# Fitting an antibody to a polar face of aspartate 1-decarboxylase

A protein surface that mixes charges, exposed backbone and scattered hydrophobic side chains poses a chemical problem: a binder must replace the water it displaces from polar groups while also fitting the nonpolar ones. The site studied here, on bacterial aspartate 1-decarboxylase, was such a surface, and the binder was an antibody Fv. Every structure and binding outcome below came from computation, not experiment.

Target sequence: MTISMLQSKIHRATVTDANLNYVGSITIDEELIKKAGMLEFQKVDILDINNGERFSTYIIKGKKGEICLNGAAARKVCIGDLVIIVSYAQMSTDEALNFKPKIVHVNSKNEALE

Starting Fv: VH: EVQLVESGGGLVQPGGSLRLSCAASEFTFSKYKMSWVRQAPGKGLEWVSVIDNKGNTYYADSVKGRFTISRDNSKNTLYLQMNSLRAEDTGVYYCARNFARYFEYWGQGTLVTVSS VL: DIQMTQSPSSLSASVGDRVTITCQASQDIEYGLNWYQQKPGKAPKLLIFDASERQTGVPSRFSASGSGTDFTFTISSLQPEDIATYYCHQINLGRATFGQGTRLEIK

Modelled complex:
């Protein structure tokens, strides 16, 4: 039996832009992607702390500090909103018993905290 | 550079109404949350209300039920409708642009005086 | 609501002095504490966000530190143009509160 487990999250990132004229995606600072163990084009869920919206999209690589919601997702956020970016992994219940998710905390400039 | 210009302040009797406007320019107004913050004469700052890009609103307890924040994204304008005004509502009203957990830019303010 | 208590409510200092203002939150707000400067007759101006981060263009003599409930704002060498009232501030669950302010004067 396989179950969906929290793989990683970027906690309380600040939205820096929102572009309606792009294909639906989330642009994320490449260093945050690496620290979270995420991959470009990986499916993620976005939870907007400010308005309660919860939706799915996929990652594209971005510049330092960039957290940009593209396409239809841009309508769901304001610039400056705090979001939680989460990924899930499918694994067996046996694998899940020893799995530890990666959690990345950031400041308002989207810099990783220790 | 970001500009926020408030207007619509004036003298009004207790129980009266007044509508404030804040004209925004030099940024994409529709993408930001906006707030009103007020300051009574000789007193400190008091947050009044916030509105997001979807129309969700929050109010300070002191104004809830009497004040209504709104926006018109086609006109890049933030509004505050103030009803049932009281003497303690007297002060300078600022509009401010929200970012993360702070107010990044502020207007110059408009004076509201509630007096008989 | 989270109450913000500033100390002192006013102070006088000489040019070149080190000035310290404190702010205490009634609940743990982590790093979510900001500092604003308001000069007489002017709108407030953001100086410090996230407890210690200077806003662009803010002189290095302004600094701040703290986390949790206890926060400190410092001017390392007071200048004549620093005459102002200083406010601490936080936002929690969409609601904002300010400290009562600290009025700073030059002797």
């Amino acid at each position: 039996m396989t179950i969906s487990m929290l793989q990683s999250k970027i906690h309380r990132a600040t939205v820096t832009d929102a572009n309606l004229n792009y294909v639906g995606s989330i642009t994320i600072d490449e260093e945050l992607i690496k620290k979270a163990g995420m991959l470009e084009f990986q499916k993620v869920d976005i939870l907007d702390i400010n308005n309660g919206e919860r939706f799915s999209t996929y990652i594209i690589k971005g510049k330092k500090g960039e957290i940009c919601l593209n396409g239809a997702a841009a309508r769901k956020v304001c610039i400056g909103d705090l979001v939680i970016i989460v990924s899930y992994a499918q694994m067996s219940t046996d694998e899940a018993l020893n799995f530890k998710p990666k959690i990345v905390h950031v400041n308002s400039k989207n810099e990783a905290l220790e | 550079e970001v500009q926020l210009v408030e207007s619509g302040g004036g003298l009004v009797q207790p129980g009266g109404s007044l509508r404030l406007s804040c004209a925004a320019s030099e940024f994409t107004f529709s993408k930001y949350k906006m707030s009103w913050v007020r300051q009574a004469p000789g007193k400190g700052l008091e947050w009044v209300s916030v509105i997001d890009n979807k129309g969700n609103t929050y109010y300070a307890d002191s104004v809830k039920g009497r004040f209504t924040i709104s926006r018109d994204n086609s006109k890049n304008t933030l509004y505050l409708q103030m009803n049932s005004l009281r003497a303690e509502d007297t002060g300078v009203y600022y509009c401010a642009r929200n970012f993360a957990r702070y107010f990044e830019y502020w207007g110059q303010g408009t004076l509201v005086t509630v007096s008989s | 609501d989270i109450q913000m208590t500033q100390s002192p409510s006013s102070l006088s200092a000489s040019v070149g002095d080190r000035v310290t203002i404190t702010c205490q939150a009634s609940q743990d707000i982590e790093y979510g504490l900001n500092w604003y400067q308001q000069k007489p007759g002017k709108a407030p101006k953001l100086l410090i966000f996230d407890a210690s981060e200077r806003q662009t263009g803010v002189p290095s003599r302004f600094s701040a530190s703290g986390s949790g409930t206890d926060f400190t704002f410092t001017i390392s060498s007071l200048q004549p143009e620093d005459i102002a009232t200083y406010y601490c501030h936080q936002i929690n669950l969409g609601r904002a509160t300010f400290g009562q302010g600290t009025r700073l004067e030059i002797k």

Residues are numbered sequentially along each chain, not by an antibody scheme. Each variant was built on and compared with the parent, the best design up to that point.

## The CDR2 loops and VH CDR3

Here VH N53Y and VL D50E, made together, lowered predicted binding sharply. In the parent, VH N53 hydrogen-bonded to the backbone of target V77 and rested against C78, while VL D50 hydrogen-bonded to the backbone and side chain of target S108. The variant could not be placed reliably on the target. Longer side chains may have overshot these close polar partners, but neither change could be blamed alone. The starting design remained the parent.

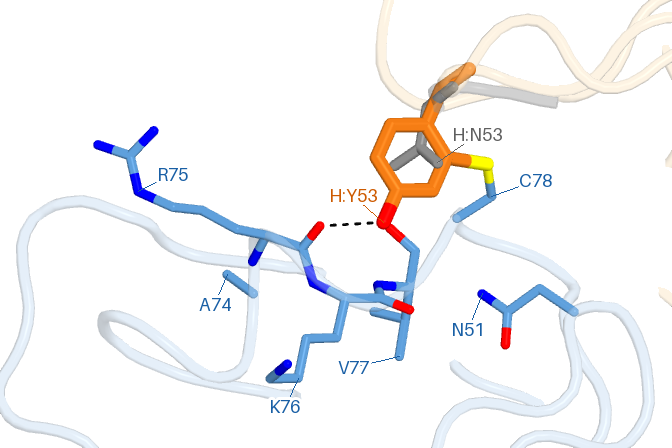
VH N53Y near target R75, K76, V77 and C78, with the old side chain gray, the new one orange and target residues blue. These views use one predicted model apiece and draw its polar contacts as dashes; the description keeps to bonds found in a majority of the models.

All told, the variant combining VH A100G and VH Y102I was predicted to bind far more weakly. VH A100 had formed a backbone-to-backbone hydrogen bond with target G80, and VH Y102 had only grazed target S108. No dependable model of the complex emerged. Glycine could have loosened the loop, or isoleucine reshaped it, and both changes were dropped.

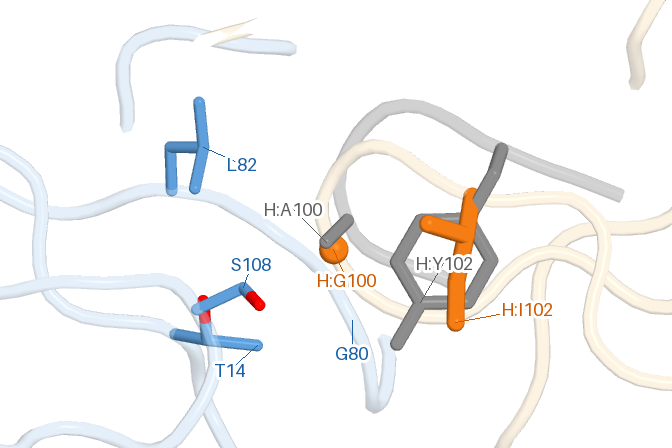
VH A100G and VH Y102I with target T14, G80, L82 and S108.

The takeaway for VL D50R was that modelled binding deteriorated severely. The binding mode again became uncertain, this time from a single change. A short carboxylate suited to accepting hydrogen bonds from target S108 had become a long, positive donor beside target K109, so both size and charge may have been at fault. VL D50 stayed.

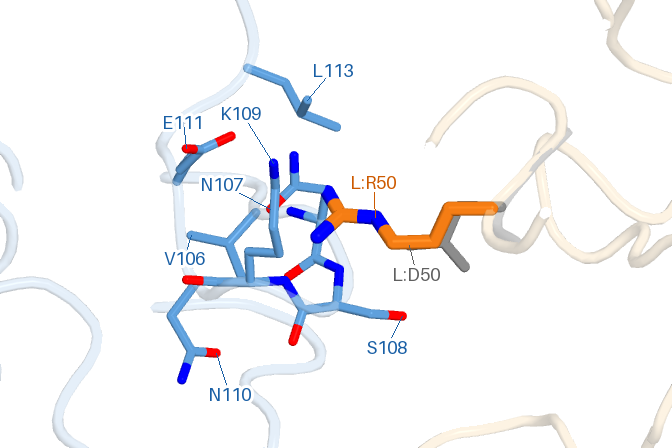
VL D50R, laid onto the parent's pose, near target N107, S108 and K109.

## VL CDR3 and the CDR1 loops

In silico, VL G94N raised predicted affinity for the target. The glycine in VL CDR3 had made no lasting contact, whereas asparagine settled against target N50 and hydrogen-bonded to its backbone and side chain. An amide can both donate and accept hydrogen bonds, which probably made it a good match for another asparagine. This variant became the parent.

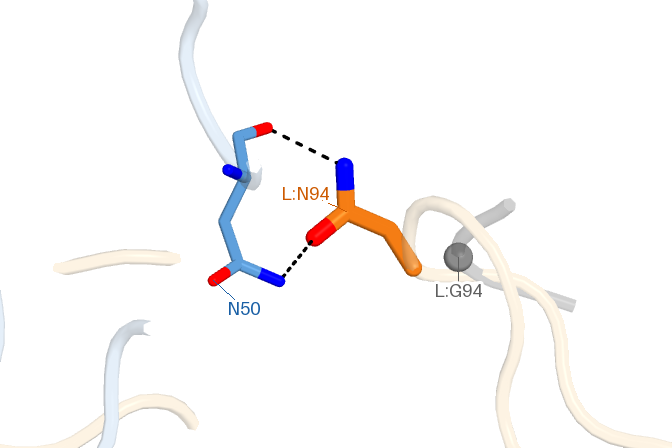
VL G94N beside target N50.

VH K33R likely made the Fv a tighter binder than its parent, according to the model. Lysine had lain against target C78 and formed a salt bridge with D81. Arginine kept these interactions and also reached target N50, suggesting that its broad guanidinium group added contact surface while preserving the charge pair. The change was carried forward alongside VL G94N.

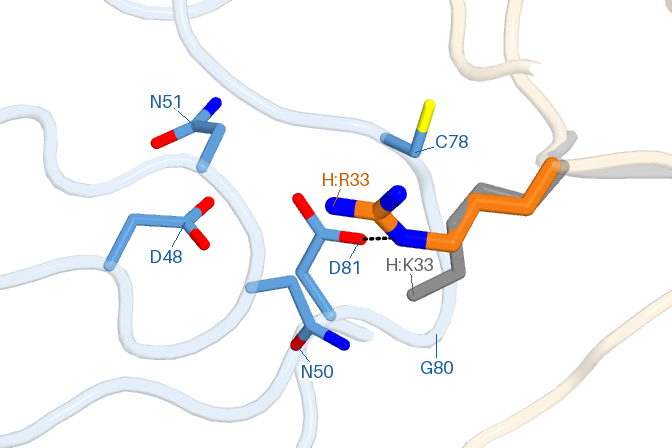
VH K33R among target N50, C78 and D81.

Here VL G32R cut computed binding steeply. The glycine had no persistent target partner, and arginine put a positive charge close to target R12. Elsewhere, VH A100 lost its backbone hydrogen bond to target G80, VH R101 moved away from target R12, and VL Y31 left target L113. Repulsion and added bulk seemed to have shifted the interface, so glycine was kept.

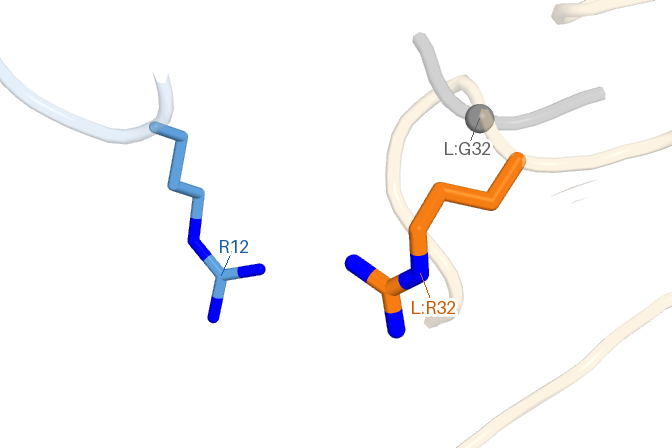
VL G32R near target R12.

All told, the VL Y31F variant was expected to bind much as the parent did. Tyrosine had leaned on target L113, and phenylalanine touched both L113 and N107. The hydroxyl appeared dispensable, but the extra contact brought no clear benefit, and the parent stood.

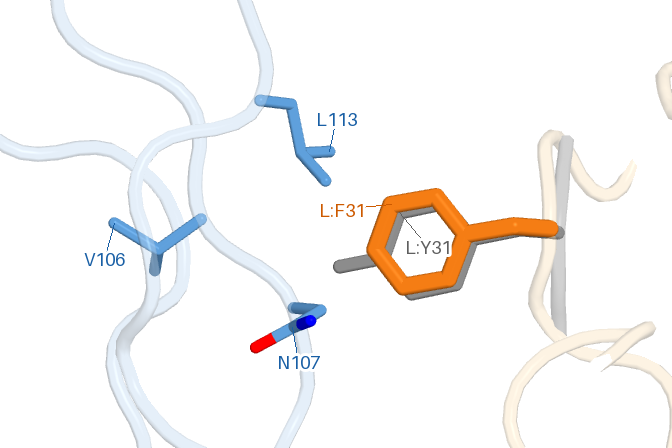
VL Y31F with target V106, N107 and L113.

## VH CDR3 and the flanking loops

For VH A100V, the takeaway was a large deterioration in predicted binding. The variant had no trustworthy docked arrangement. Valine has the same backbone groups that alanine used to bond with target G80, but its branched side chain may have prevented the close approach that such a bond requires. Alanine was retained.

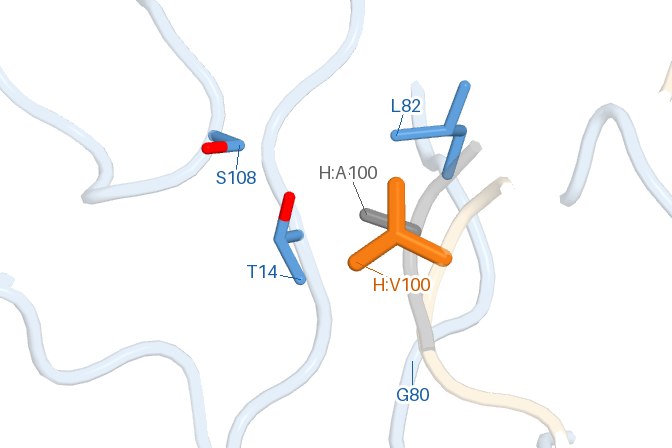
VH A100V near target T14, G80 and L82.

In silico, VH F99H was expected to lower affinity considerably. Phenylalanine had covered target T14, I79 and G80, whereas histidine touched only G80. The surroundings also rearranged: VH A100 met target D81, VH R101 left target R12 and hydrogen-bonded to T14, and VL Y31 and VL F49 lost their contacts with target L113 and K109, respectively. The smaller, more polar ring was probably a poor cover for this patch, and it was not adopted.

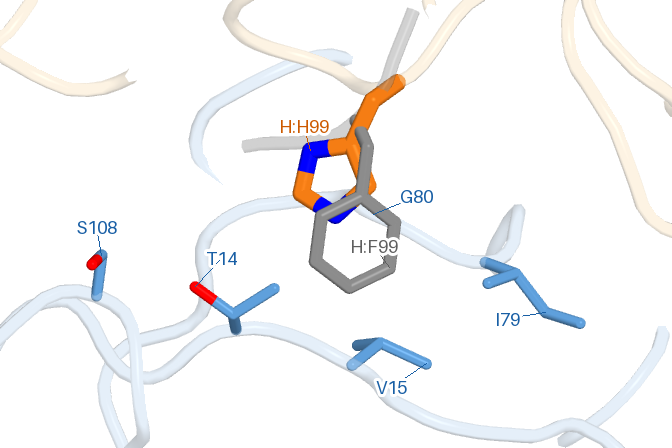
VH F99H with target T14, I79 and G80.

VH K54I likely made the Fv a looser binder in the computed comparison. Lysine in VH CDR2 had formed a salt bridge with target E53, while isoleucine merely brushed target N51 and R75. A charge pair had apparently been given up for very little packing, and lysine stayed.

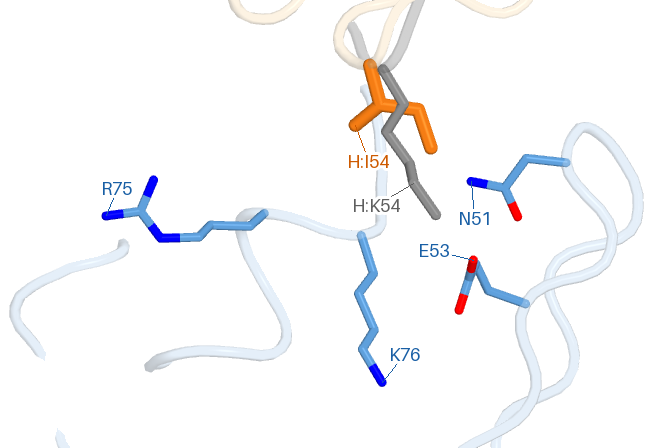
VH K54I among target N51, E53, R75 and K76.

Here VL Y31M kept modelled binding about steady. The flexible methionine found no consistent partner in place of tyrosine's contact with target L113. That contact therefore seemed to contribute little, and the parent was unchanged.

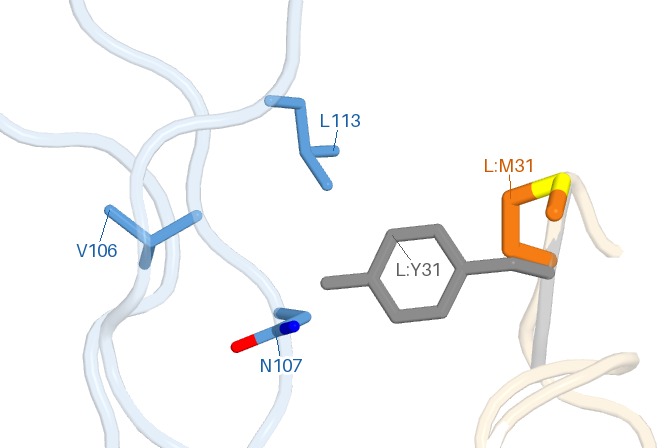
VL Y31M near target V106, N107 and L113.

All told, the VH A100I variant was computed to bind much more weakly. As with valine, no convincing pose was found. Isoleucine also branches next to the backbone, which supported the inference that there was little room where this loop met target G80. The change was discarded.

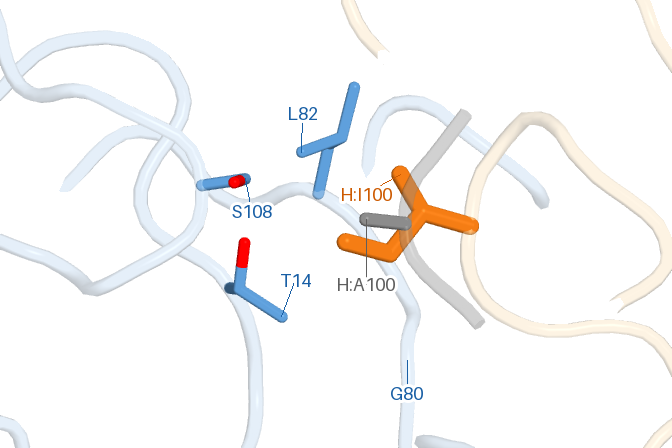
VH A100I near target T14, G80 and L82.

## The CDR1 and CDR2 loops of both chains

The takeaway for VH K31F was that predicted binding declined. Lysine had formed a salt bridge with target D17 and a hydrogen bond to the backbone of A18. Phenylalanine gave these up and lay against target A18 and L20, while keeping the packing and backbone hydrogen bond with I79. VL Y31 also lost touch with target L113. The new hydrophobic contacts apparently did not repay the lost polar ones, so lysine remained.

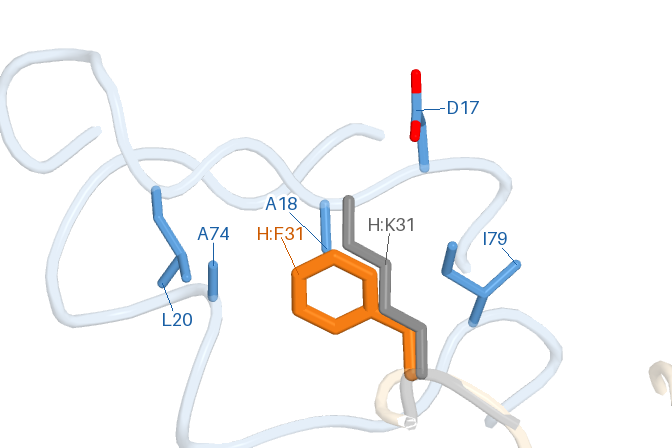
VH K31F with target D17, A18, L20 and I79.

In silico, VH Y58L together with VL E53L raised expected affinity. VH Y58 had only skimmed target N50, and its replacement made no stable contact. VL E53 had formed a salt bridge with target K109 but also sat near the negative target E111, whereas leucine rested on target N107. VH N53 meanwhile gained a hydrogen bond to the backbone of target R75. Relief of repulsion may have offset the lost salt bridge, although neither change was tested alone. Both entered the new parent.

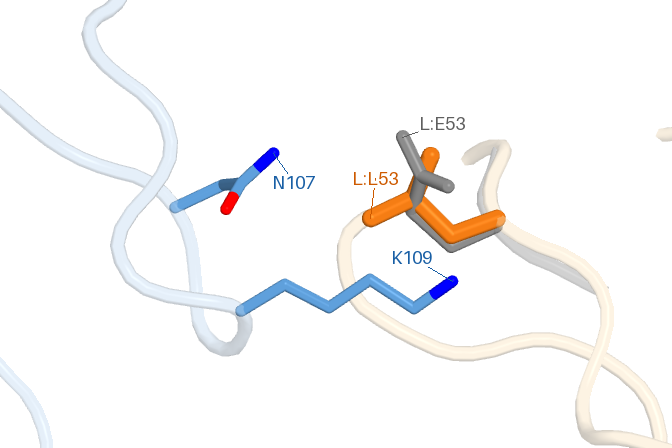
VL E53L beside target N107 and K109.

VL Y31H likely left the Fv neither tighter nor looser than its parent in the prediction. In this parent, tyrosine hydrogen-bonded to the backbone of target V106 and lay against N107 and L113, while histidine held no regular contact. The contacts did not explain why that loss cost so little. Tyrosine was kept.

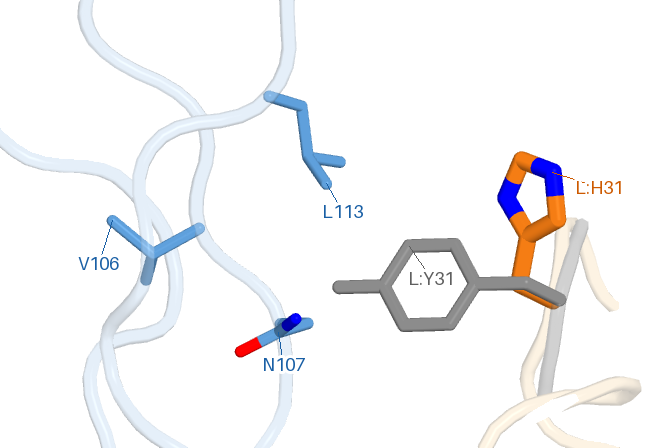
VL Y31H near target V106, N107 and L113.

## The assembled interface

The best design carried VH K33R, VH Y58L, VL E53L and VL G94N. It was predicted to bind far better than the starting Fv, with a confidently modelled interface.

Final Fv: VH: EVQLVESGGGLVQPGGSLRLSCAASEFTFSKYRMSWVRQAPGKGLEWVSVIDNKGNTLYADSVKGRFTISRDNSKNTLYLQMNSLRAEDTGVYYCARNFARYFEYWGQGTLVTVSS VL: DIQMTQSPSSLSASVGDRVTITCQASQDIEYGLNWYQQKPGKAPKLLIFDASLRQTGVPSRFSASGSGTDFTFTISSLQPEDIATYYCHQINLNRATFGQGTRLEIK

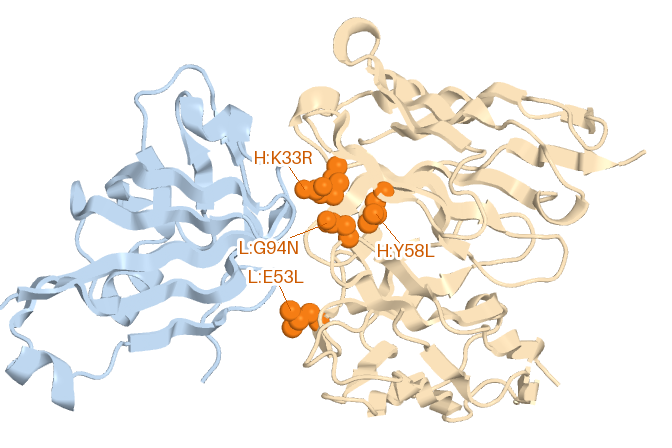
The whole final complex, with the target pale blue, the Fv pale orange and the side chains that differ from the start as orange spheres.

The predictions favored a close fit along target C78 to D81. That meant a hydrophobic aromatic ring at VH 99 over target T14, I79 and G80, a small alanine at VH 100 where the backbones met, and arginine at VH 33 spanning target N50, C78 and D81. Lysine was preferred to the hydrophobic replacements tried at VH 54, opposite target E53, and at VH 31, although the latter's salt bridge with target D17 was absent from the final model.

Short polar side chains suited the hydrogen-bonding sites: asparagine at VL 94 for target N50, aspartate at VL 50 for target S108 and, with less direct evidence, asparagine at VH 53 for the backbone of target R75 and V77. Leucines at VH 58 and VL 53 were supported only as a pair, while VL 31 tolerated varied side chains without gain. The predictions argued most strongly against branched side chains at VH 100, histidine at VH 99, and arginine at VL 32 or VL 50, near the target's own positive charges.